Side-chain changes in a nanobody against a Lactobacillus FMN-binding domain-containing protein

The target was an FMN-binding domain-containing protein from Lactobacillus, or possibly one domain of it.

Target sequence: MKFKPGCYHAKIDNPAKLQVDLKVNTDTILAVNIDTWDGEKHIEQAIKDVFCGQILEKQSVNIDGVSSASILTKGVKSVVGSALADAMVE

Starting nanobody, numbered sequentially along the chain: QLQLVESGGGLVQAGGSLRLSCTASGSAPYMGWFRQGPGKEREFVASISYDERSIYYADSVKGRFTISRDNAKNTLYLQMNSLKSEDTAVYYCAALARDPSGTYERHWGKGTRVTVSS

The predicted pose of the binder on its target:
């Protein structure tokens, strides 16, 4: 059993102001939503598609990301990693 | 409700080539291929973004397989070269679905069988 089933939310301020909602079952990430939370900036849709697609395909934060958005990629790994850490069975 | 239909599977000798296709019922922002070999769990093969700028391969297929897509036809391709017996599997098309709330989920095709004979 990899995860405690449920919905998880995480928020970070650095390197970007990001939040994530994850839905997991016992072993699988079922759904993901990643957004900014500061109200002034939005993730370009094509870039969000890649981040969410890679997380769902790889089932981890070990993603290649988007080369034109390296700071955002680092932030996505961090915020998703925080939510996954909360979901994991120790 | 996104629908995915794979084709192009078959029997091929080791060292040979096949091209798989997957036609989607609508545009998908992110698509990929997975496979499940006999007695194994389903594993990632390759993925590609809508703008074709983000492409990733599993280490076991790098240099031998090429993923591509034709967005005008809503069709995903996998060119498989230098095939090995280890590549024998049912190959599944996968596509990312985005709902109106901004939540992403993955959807699957029914698969196409590839058998590599030695």

All structures and outcomes described here were predicted by computation, and none was measured.

The first mutant changed binder Met31, which had no steady contact with the target, to Leu. It came out behind the starting design in the prediction. The mutant could not be placed on the target with confidence. The contacts did not explain this, although Met31 may have supported the nanobody's own structure.

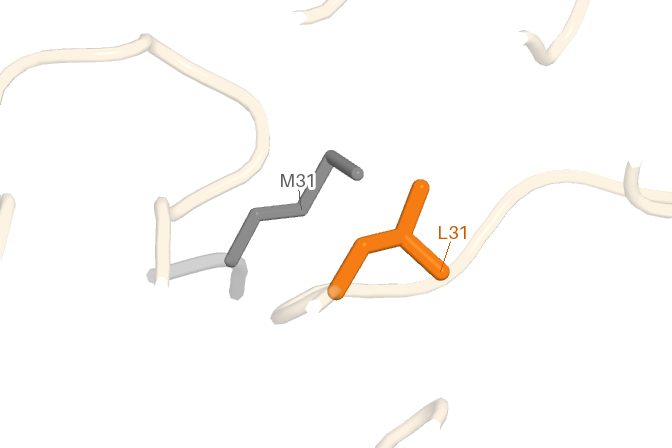
Binder Met31 to Leu, with the old side chain gray and the new one orange; target residues, blue in close-ups, are too distant to be drawn here. Each close-up shows one of several predicted models, with close polar atoms joined by dashes; the text counts only contacts that most of the models share.

Binder Leu96, which rested against target Asp49 and Gly53, was changed to Ile. The result was a predicted gain, and this mutant became the running best. Ile96 kept Gly53 and exchanged Asp49 for Leu56 and Glu57, farther along the target helix, where its earlier branching may have fitted better. Elsewhere, binder Arg106 gained a salt bridge to Glu57, and binder Arg98 traded its salt bridge with Asp49 for a hydrogen bond to target Gln45. Binder Phe44 and Tyr56 lost their packing against target Glu57 and Asp64, respectively.

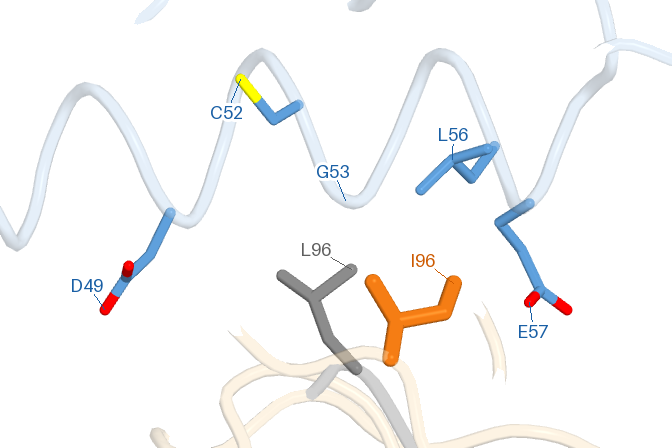
Binder Leu96 to Ile, beside target Asp49, Gly53, Leu56 and Glu57.

Binder Arg106, which hydrogen-bonded to the backbone of target Leu56 and paired with Glu57, was changed to Glu. This mutant came out far behind the running best in the prediction. No reliable binding pose emerged. Glutamate cannot donate a hydrogen bond to a backbone carbonyl, and its negative charge was probably repelled by Glu57.

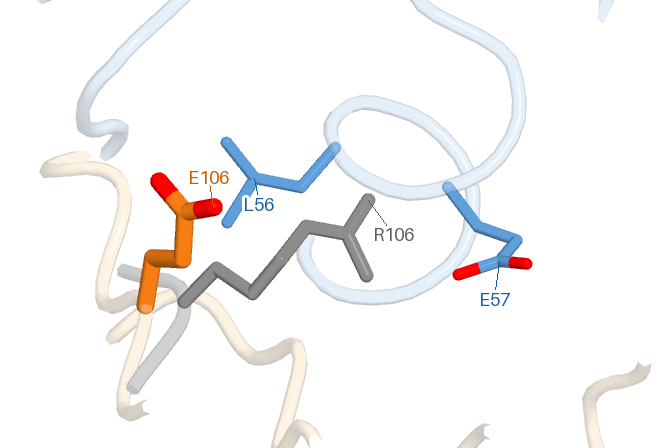
Binder Arg106 to Glu, overlaid on the earlier design's pose, with target Leu56 and Glu57.

The next mutant combined two binder changes, Pro29 to Ile and Tyr30 to Arg. The proline had touched target Asp49, and the tyrosine Gly53 and Gln54. Together the changes were expected to help, and both were carried forward. Ile29 still lay against Asp49, while Arg30 packed against target Glu57 and formed a salt bridge with it, as binder Arg106 lost its own. A positive side chain plausibly suited this acidic surface, but the gain could not be assigned to either change alone.

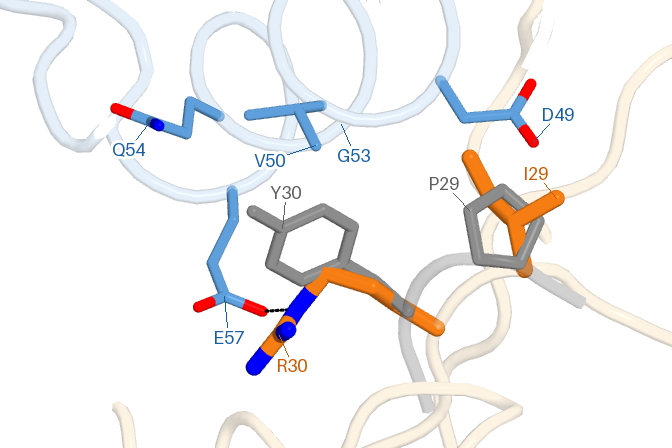
Binder Pro29 to Ile and Tyr30 to Arg, with target Asp49, Gly53, Gln54 and Glu57.

Binder Ile29, in contact with target Asp49, was then changed to Leu. A large predicted loss followed, and Ile29 stayed. Leucine also touched Asp49, so the contacts offered no explanation. Proline and isoleucine both restrict the backbone more than leucine does, which may have mattered for the shape of the loop.

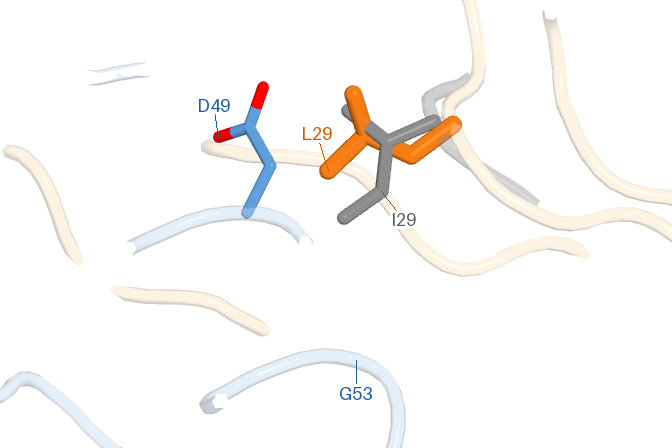
Binder Ile29 to Leu, near target Asp49 and Gly53.

Binder Thr103, which only grazed target Ala31, Val32 and Asn33, was changed to Trp. The mutant came out ahead in the prediction and became the running best. Trp103 packed against all three residues and reached target Asp21 and Lys23, while binder Phe44 regained its contact with Glu57. The broad indole ring probably covered a stretch of the target's strands that threonine was too small to span.

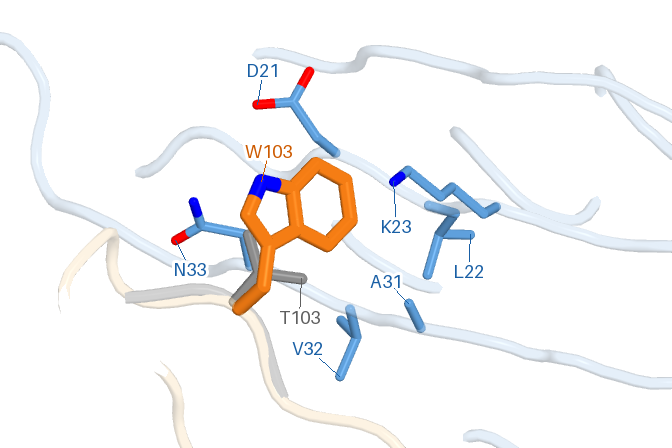
Binder Thr103 to Trp, with target Asp21, Lys23, Ala31, Val32 and Asn33.

Binder Trp103, now spread across those strands, was changed to Ile. The change was expected to hurt and was not kept. Like threonine, isoleucine merely brushed target Ala31, Val32 and Asn33, although binder Glu105 settled against Ala31. Hydrophobic character without the ring's reach appeared insufficient.

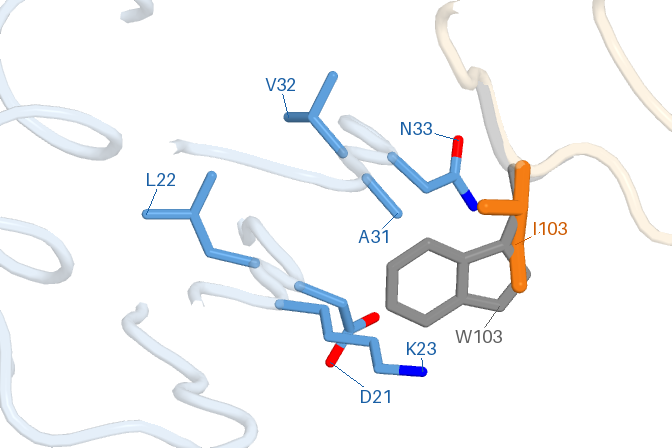
Binder Trp103 to Ile, facing target Asp21, Lys23, Ala31, Val32 and Asn33.

Binder Tyr104 was changed to Gln. The tyrosine had made a backbone-to-backbone hydrogen bond with target Val32, hydrogen-bonded to Gln45 and Asp49, and lain against Lys48, Asp49 and Cys52. The predicted loss was large. The complex no longer had a confident arrangement, which suggested that a flexible amide could not replace an aromatic residue linking the target's strand and helix.

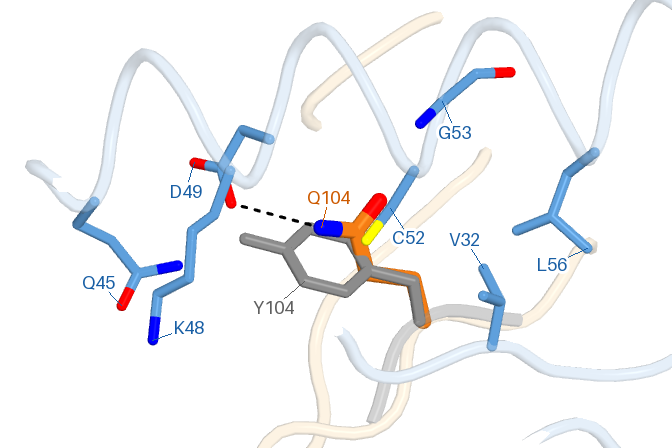
Binder Tyr104 to Gln, among target Val32, Gln45, Lys48, Asp49 and Cys52.

Binder Arg106, still hydrogen-bonded to the backbone of target Leu56, was changed to Tyr. In the prediction this mutant fell far behind the running best. Tyr106 rested on target Leu56 and Glu57 without making the hydrogen bond, and binder Phe44 and Ile96 both lost contact with Glu57. The ring's packing apparently did not compensate for the missing bond and the disturbance nearby.

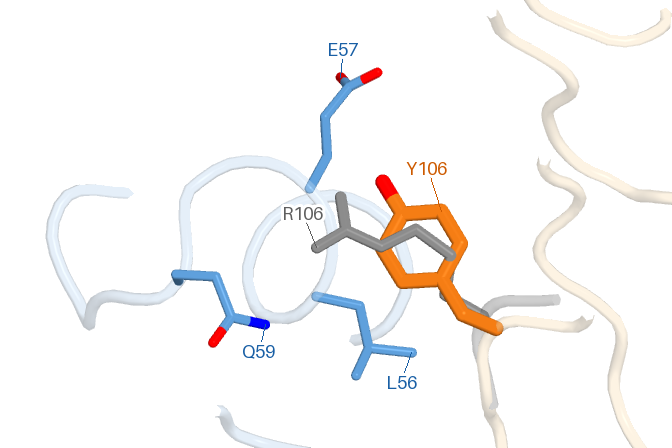
Binder Arg106 to Tyr, beside target Leu56, Glu57 and Gln59.

Another mutant changed binder Trp103, which covered target Asp21, Lys23 and Ala31 through Asn33, to His. This brought a predicted loss. His103 hydrogen-bonded to Asp21 but packed only against Asn33, while binder Tyr104 and Glu105 gained packing with Val32 and Ala31, respectively. A smaller ring, even with a polar bond, seemed to offer less than the wide face of tryptophan.

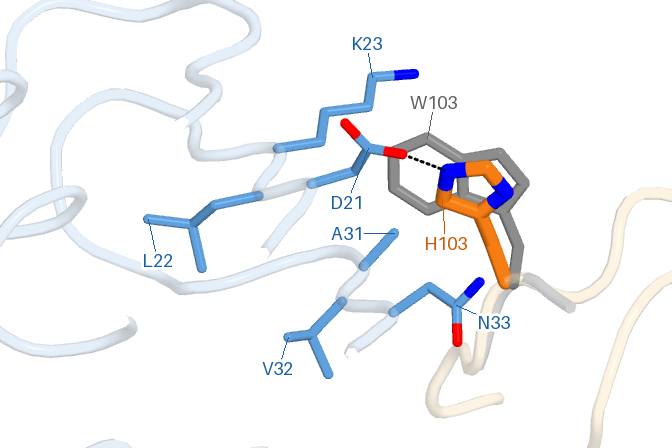
Binder Trp103 to His, with target Asp21, Lys23, Ala31, Val32 and Asn33.

Binder Trp103, with the same strand contacts, was also changed to Gln. The mutant came out behind in the prediction, leaving tryptophan in place. Gln103 made only glancing contact with target Ala31, Val32 and Asn33, and binder Glu105 again met Ala31. Side-chain length was probably no substitute for a large, flat surface.

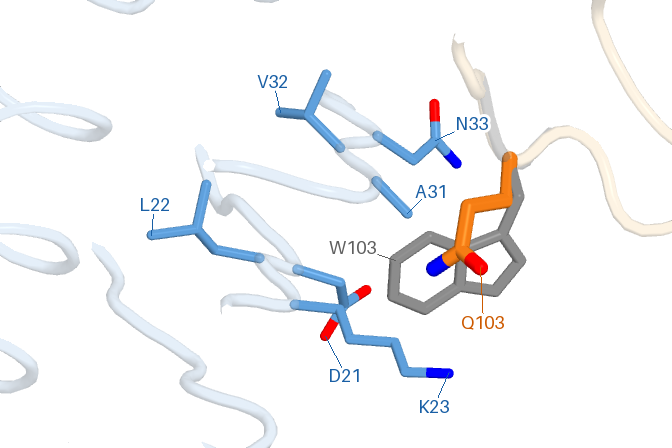
Binder Trp103 to Gln, near target Asp21, Lys23, Ala31, Val32 and Asn33.

Binder Glu105, which scarcely reached target Leu30, Ala31 and Leu56, was changed to Ile. This was expected to hurt considerably. The nanobody had no dependable placement on the target, an effect that such light contacts did not account for. The acidic side chain may have been needed to face solvent or to maintain the binder's loop.

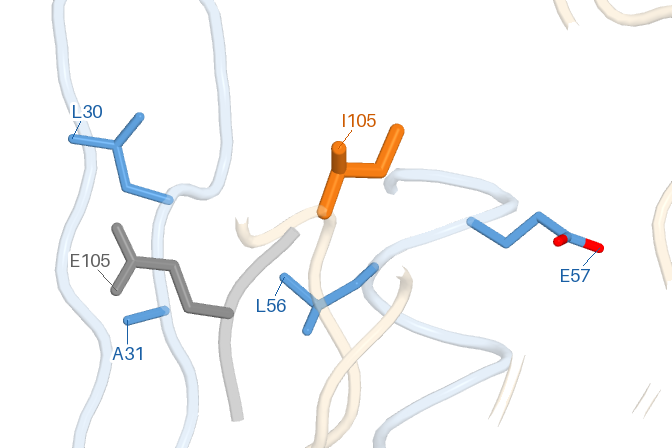
Binder Glu105 to Ile, overlaid on the earlier design's pose, with target Leu30, Ala31, Leu56 and Glu57.

The change of binder Ile29 to Leu was repeated on the running best that now carried Trp103, where Ile29 still touched target Asp49. Once more the predicted loss was large. Leu29 retained that contact, binder Glu105 gained one with Ala31, and binder Phe44 lost Glu57. The same result in both backgrounds pointed to a shape preference that the direct contact did not reveal.

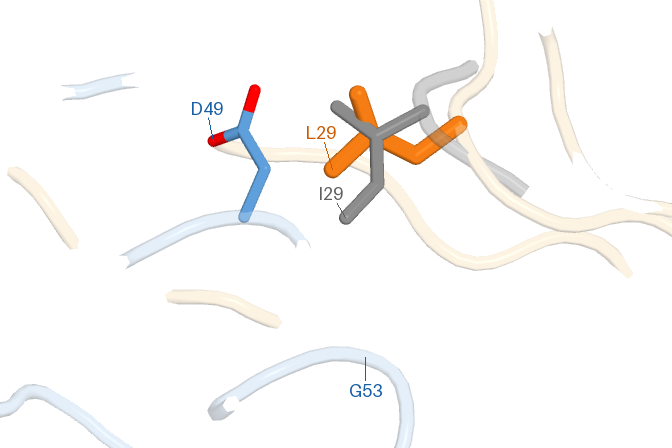
Binder Ile29 to Leu, alongside target Asp49 and Gly53.

Binder Glu105, at the fringe of target Leu30, Ala31 and Leu56, was next changed to Asp. The mutant came out about level in the prediction, and the running best kept Glu105. Asp105 packed against Ala31. Set beside the isoleucine result, this suggested that charge or polarity mattered more here than exact length.

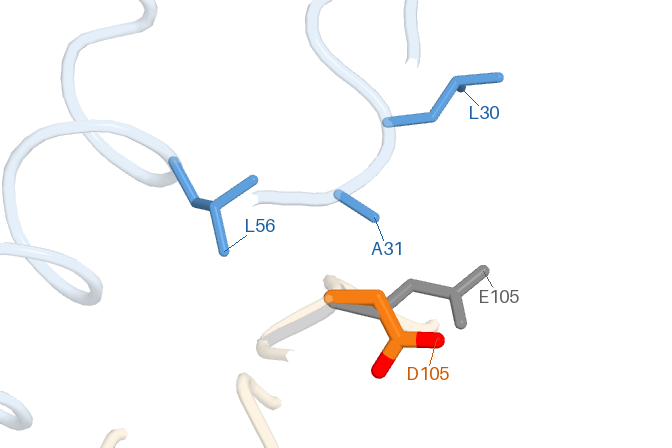
Binder Glu105 to Asp, with target Leu30, Ala31 and Leu56.

A double mutant changed binder Trp103 to Ile and Arg106 to Ile. The tryptophan had covered the target's strands, and the arginine had bonded to the backbone of target Leu56. The pair came out far behind in the prediction. Ile103 only skimmed the strands, while Ile106 packed against target Leu30 and Leu56 and made a backbone-to-backbone hydrogen bond with Leu30. Binder Tyr56 lost its hydrogen bond to target Asp64. Because Ile103 alone had cost less, replacing Arg106 probably added to the loss.

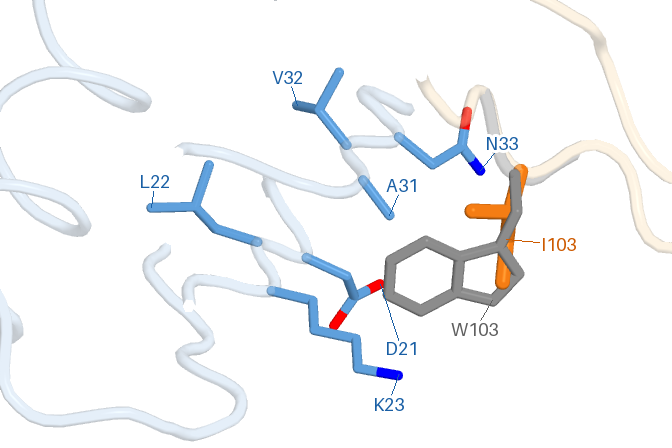
Binder Trp103 to Ile in the double mutant, with target Asp21, Lys23, Ala31, Val32 and Asn33.

Binder Glu105, in faint contact with target Leu30, Ala31 and Leu56, was changed to Trp. The outcome was a large predicted loss. As with isoleucine, the bound position was uncertain. Both hydrophobic replacements had fared badly while aspartate was tolerated, consistent with a preference for an acidic side chain.

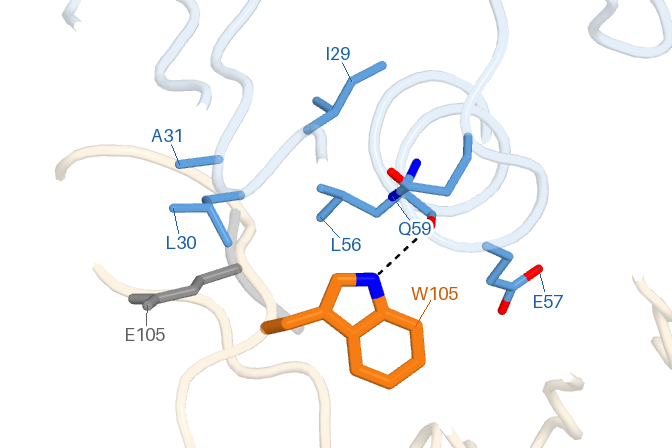
Binder Glu105 to Trp, near target Leu30, Ala31, Leu56, Glu57 and Gln59.

Binder Ser47 to Asn and Tyr56 to Asn were made together. The serine had hydrogen-bonded to target Glu57, and the tyrosine to Asp64. The combination was expected to hurt greatly, and neither change was kept. Asn47 preserved the bond to Glu57, but Asn56 had no lasting target contact, and binder Phe44 parted from Glu57. Asparagine may have been too short to reach Asp64, although the effects of the two changes could not be separated.

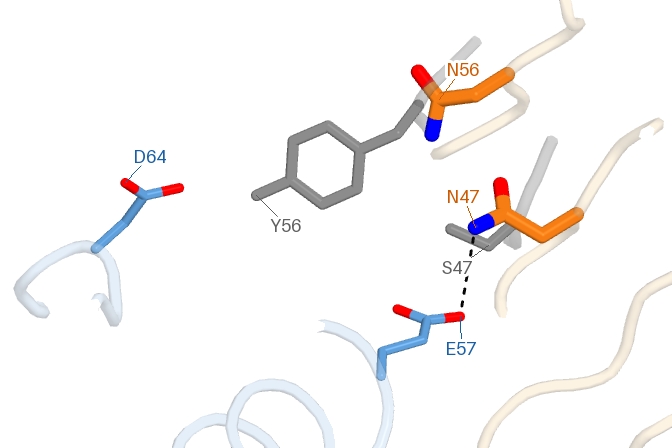
Binder Ser47 to Asn and Tyr56 to Asn, with target Glu57 and Asp64.

Binder Tyr104, which joined the backbone of target Val32 to the helix at Gln45, Lys48, Asp49 and Cys52, was changed to Ile. The prediction put this mutant far behind. Ile104 kept the backbone bond and touched Asp49, Cys52 and Leu56, but lost Lys48 and the hydrogen bonds to Gln45 and Asp49. Binder Glu105 gained Ala31, and binder Phe44 lost Glu57. Taken with glutamine, this implied that the site needed ring packing and hydrogen bonding together.

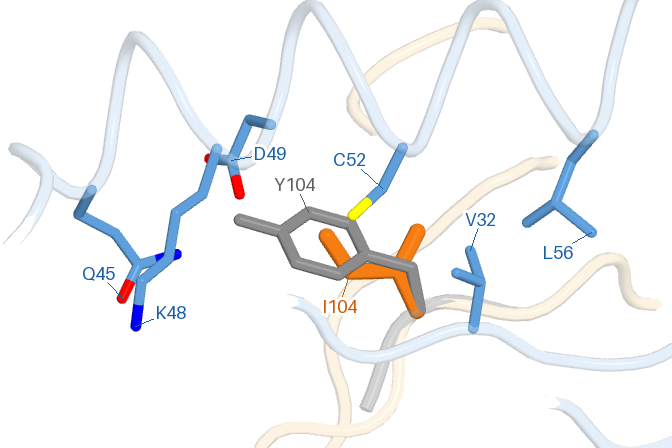
Binder Tyr104 to Ile, among target Val32, Gln45, Lys48, Asp49, Cys52 and Leu56.

Binder Gly102, which lightly touched target Val32 and Asn33, was changed to Leu. A large predicted loss left the running best unchanged. Leu102 did no more than graze Asn33, and neighbouring binder Trp103 lost its packing against that residue. Glycine may have allowed a loop conformation that seated the tryptophan.

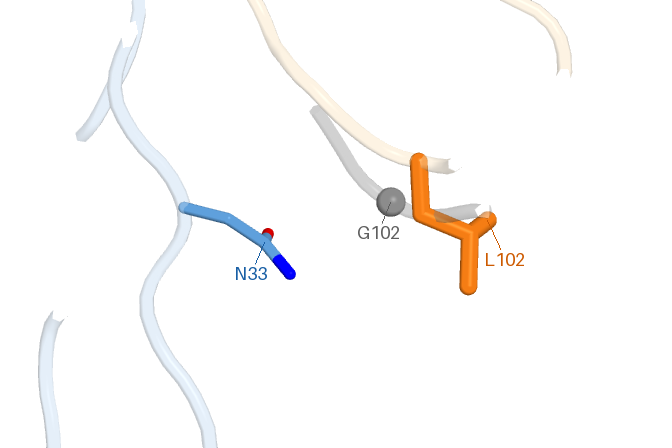
Binder Gly102 to Leu, beside target Asn33.

The best design overall carried Pro29 to Ile, Tyr30 to Arg, Leu96 to Ile and Thr103 to Trp. It came out far ahead of the starting design in the prediction, and its interface was modelled with confidence.

Final nanobody sequence: QLQLVESGGGLVQAGGSLRLSCTASGSAIRMGWFRQGPGKEREFVASISYDERSIYYADSVKGRFTISRDNAKNTLYLQMNSLKSEDTAVYYCAAIARDPSGWYERHWGKGTRVTVSS

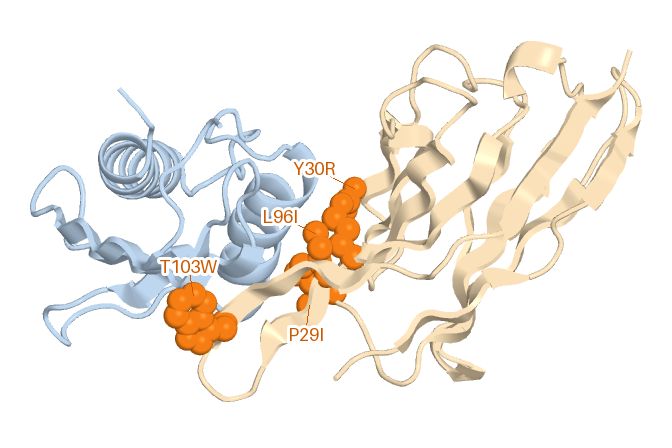
The whole final complex, with the target pale blue, the binder pale orange and the side chains that differ from the start as orange spheres.

The predictions favored a binder that engaged both the target's acidic helix and the strands beside it. Binder Tyr104 linked the two, with its backbone bonded to target Val32 and its side chain against the helix. On the strands, they favored the broad ring of Trp at binder position 103 over Thr, Ile, His or Gln. Along the helix, they favored Ile over Leu at binder positions 29 and 96, and Arg at 106, where it bonded to the backbone of target Leu56. The preferred design also met target Glu57 with binder Arg30, Phe44 and Ser47, Asp49 with a salt bridge from binder Arg98, Asp64 with binder Tyr56, and Asn33 with the backbone of binder Ser101, although none of these binder residues was changed on its own.

The changes to avoid, according to the predictions, were hydrophobic residues in place of Glu or Asp at binder position 105, a bulky residue in place of Gly102, Leu in place of Met31, and the paired asparagines at 47 and 56. Above all, they favored keeping the hydrogen-bonding side chains of binder Tyr104 and Arg106, even where a replacement offered new packing against the target.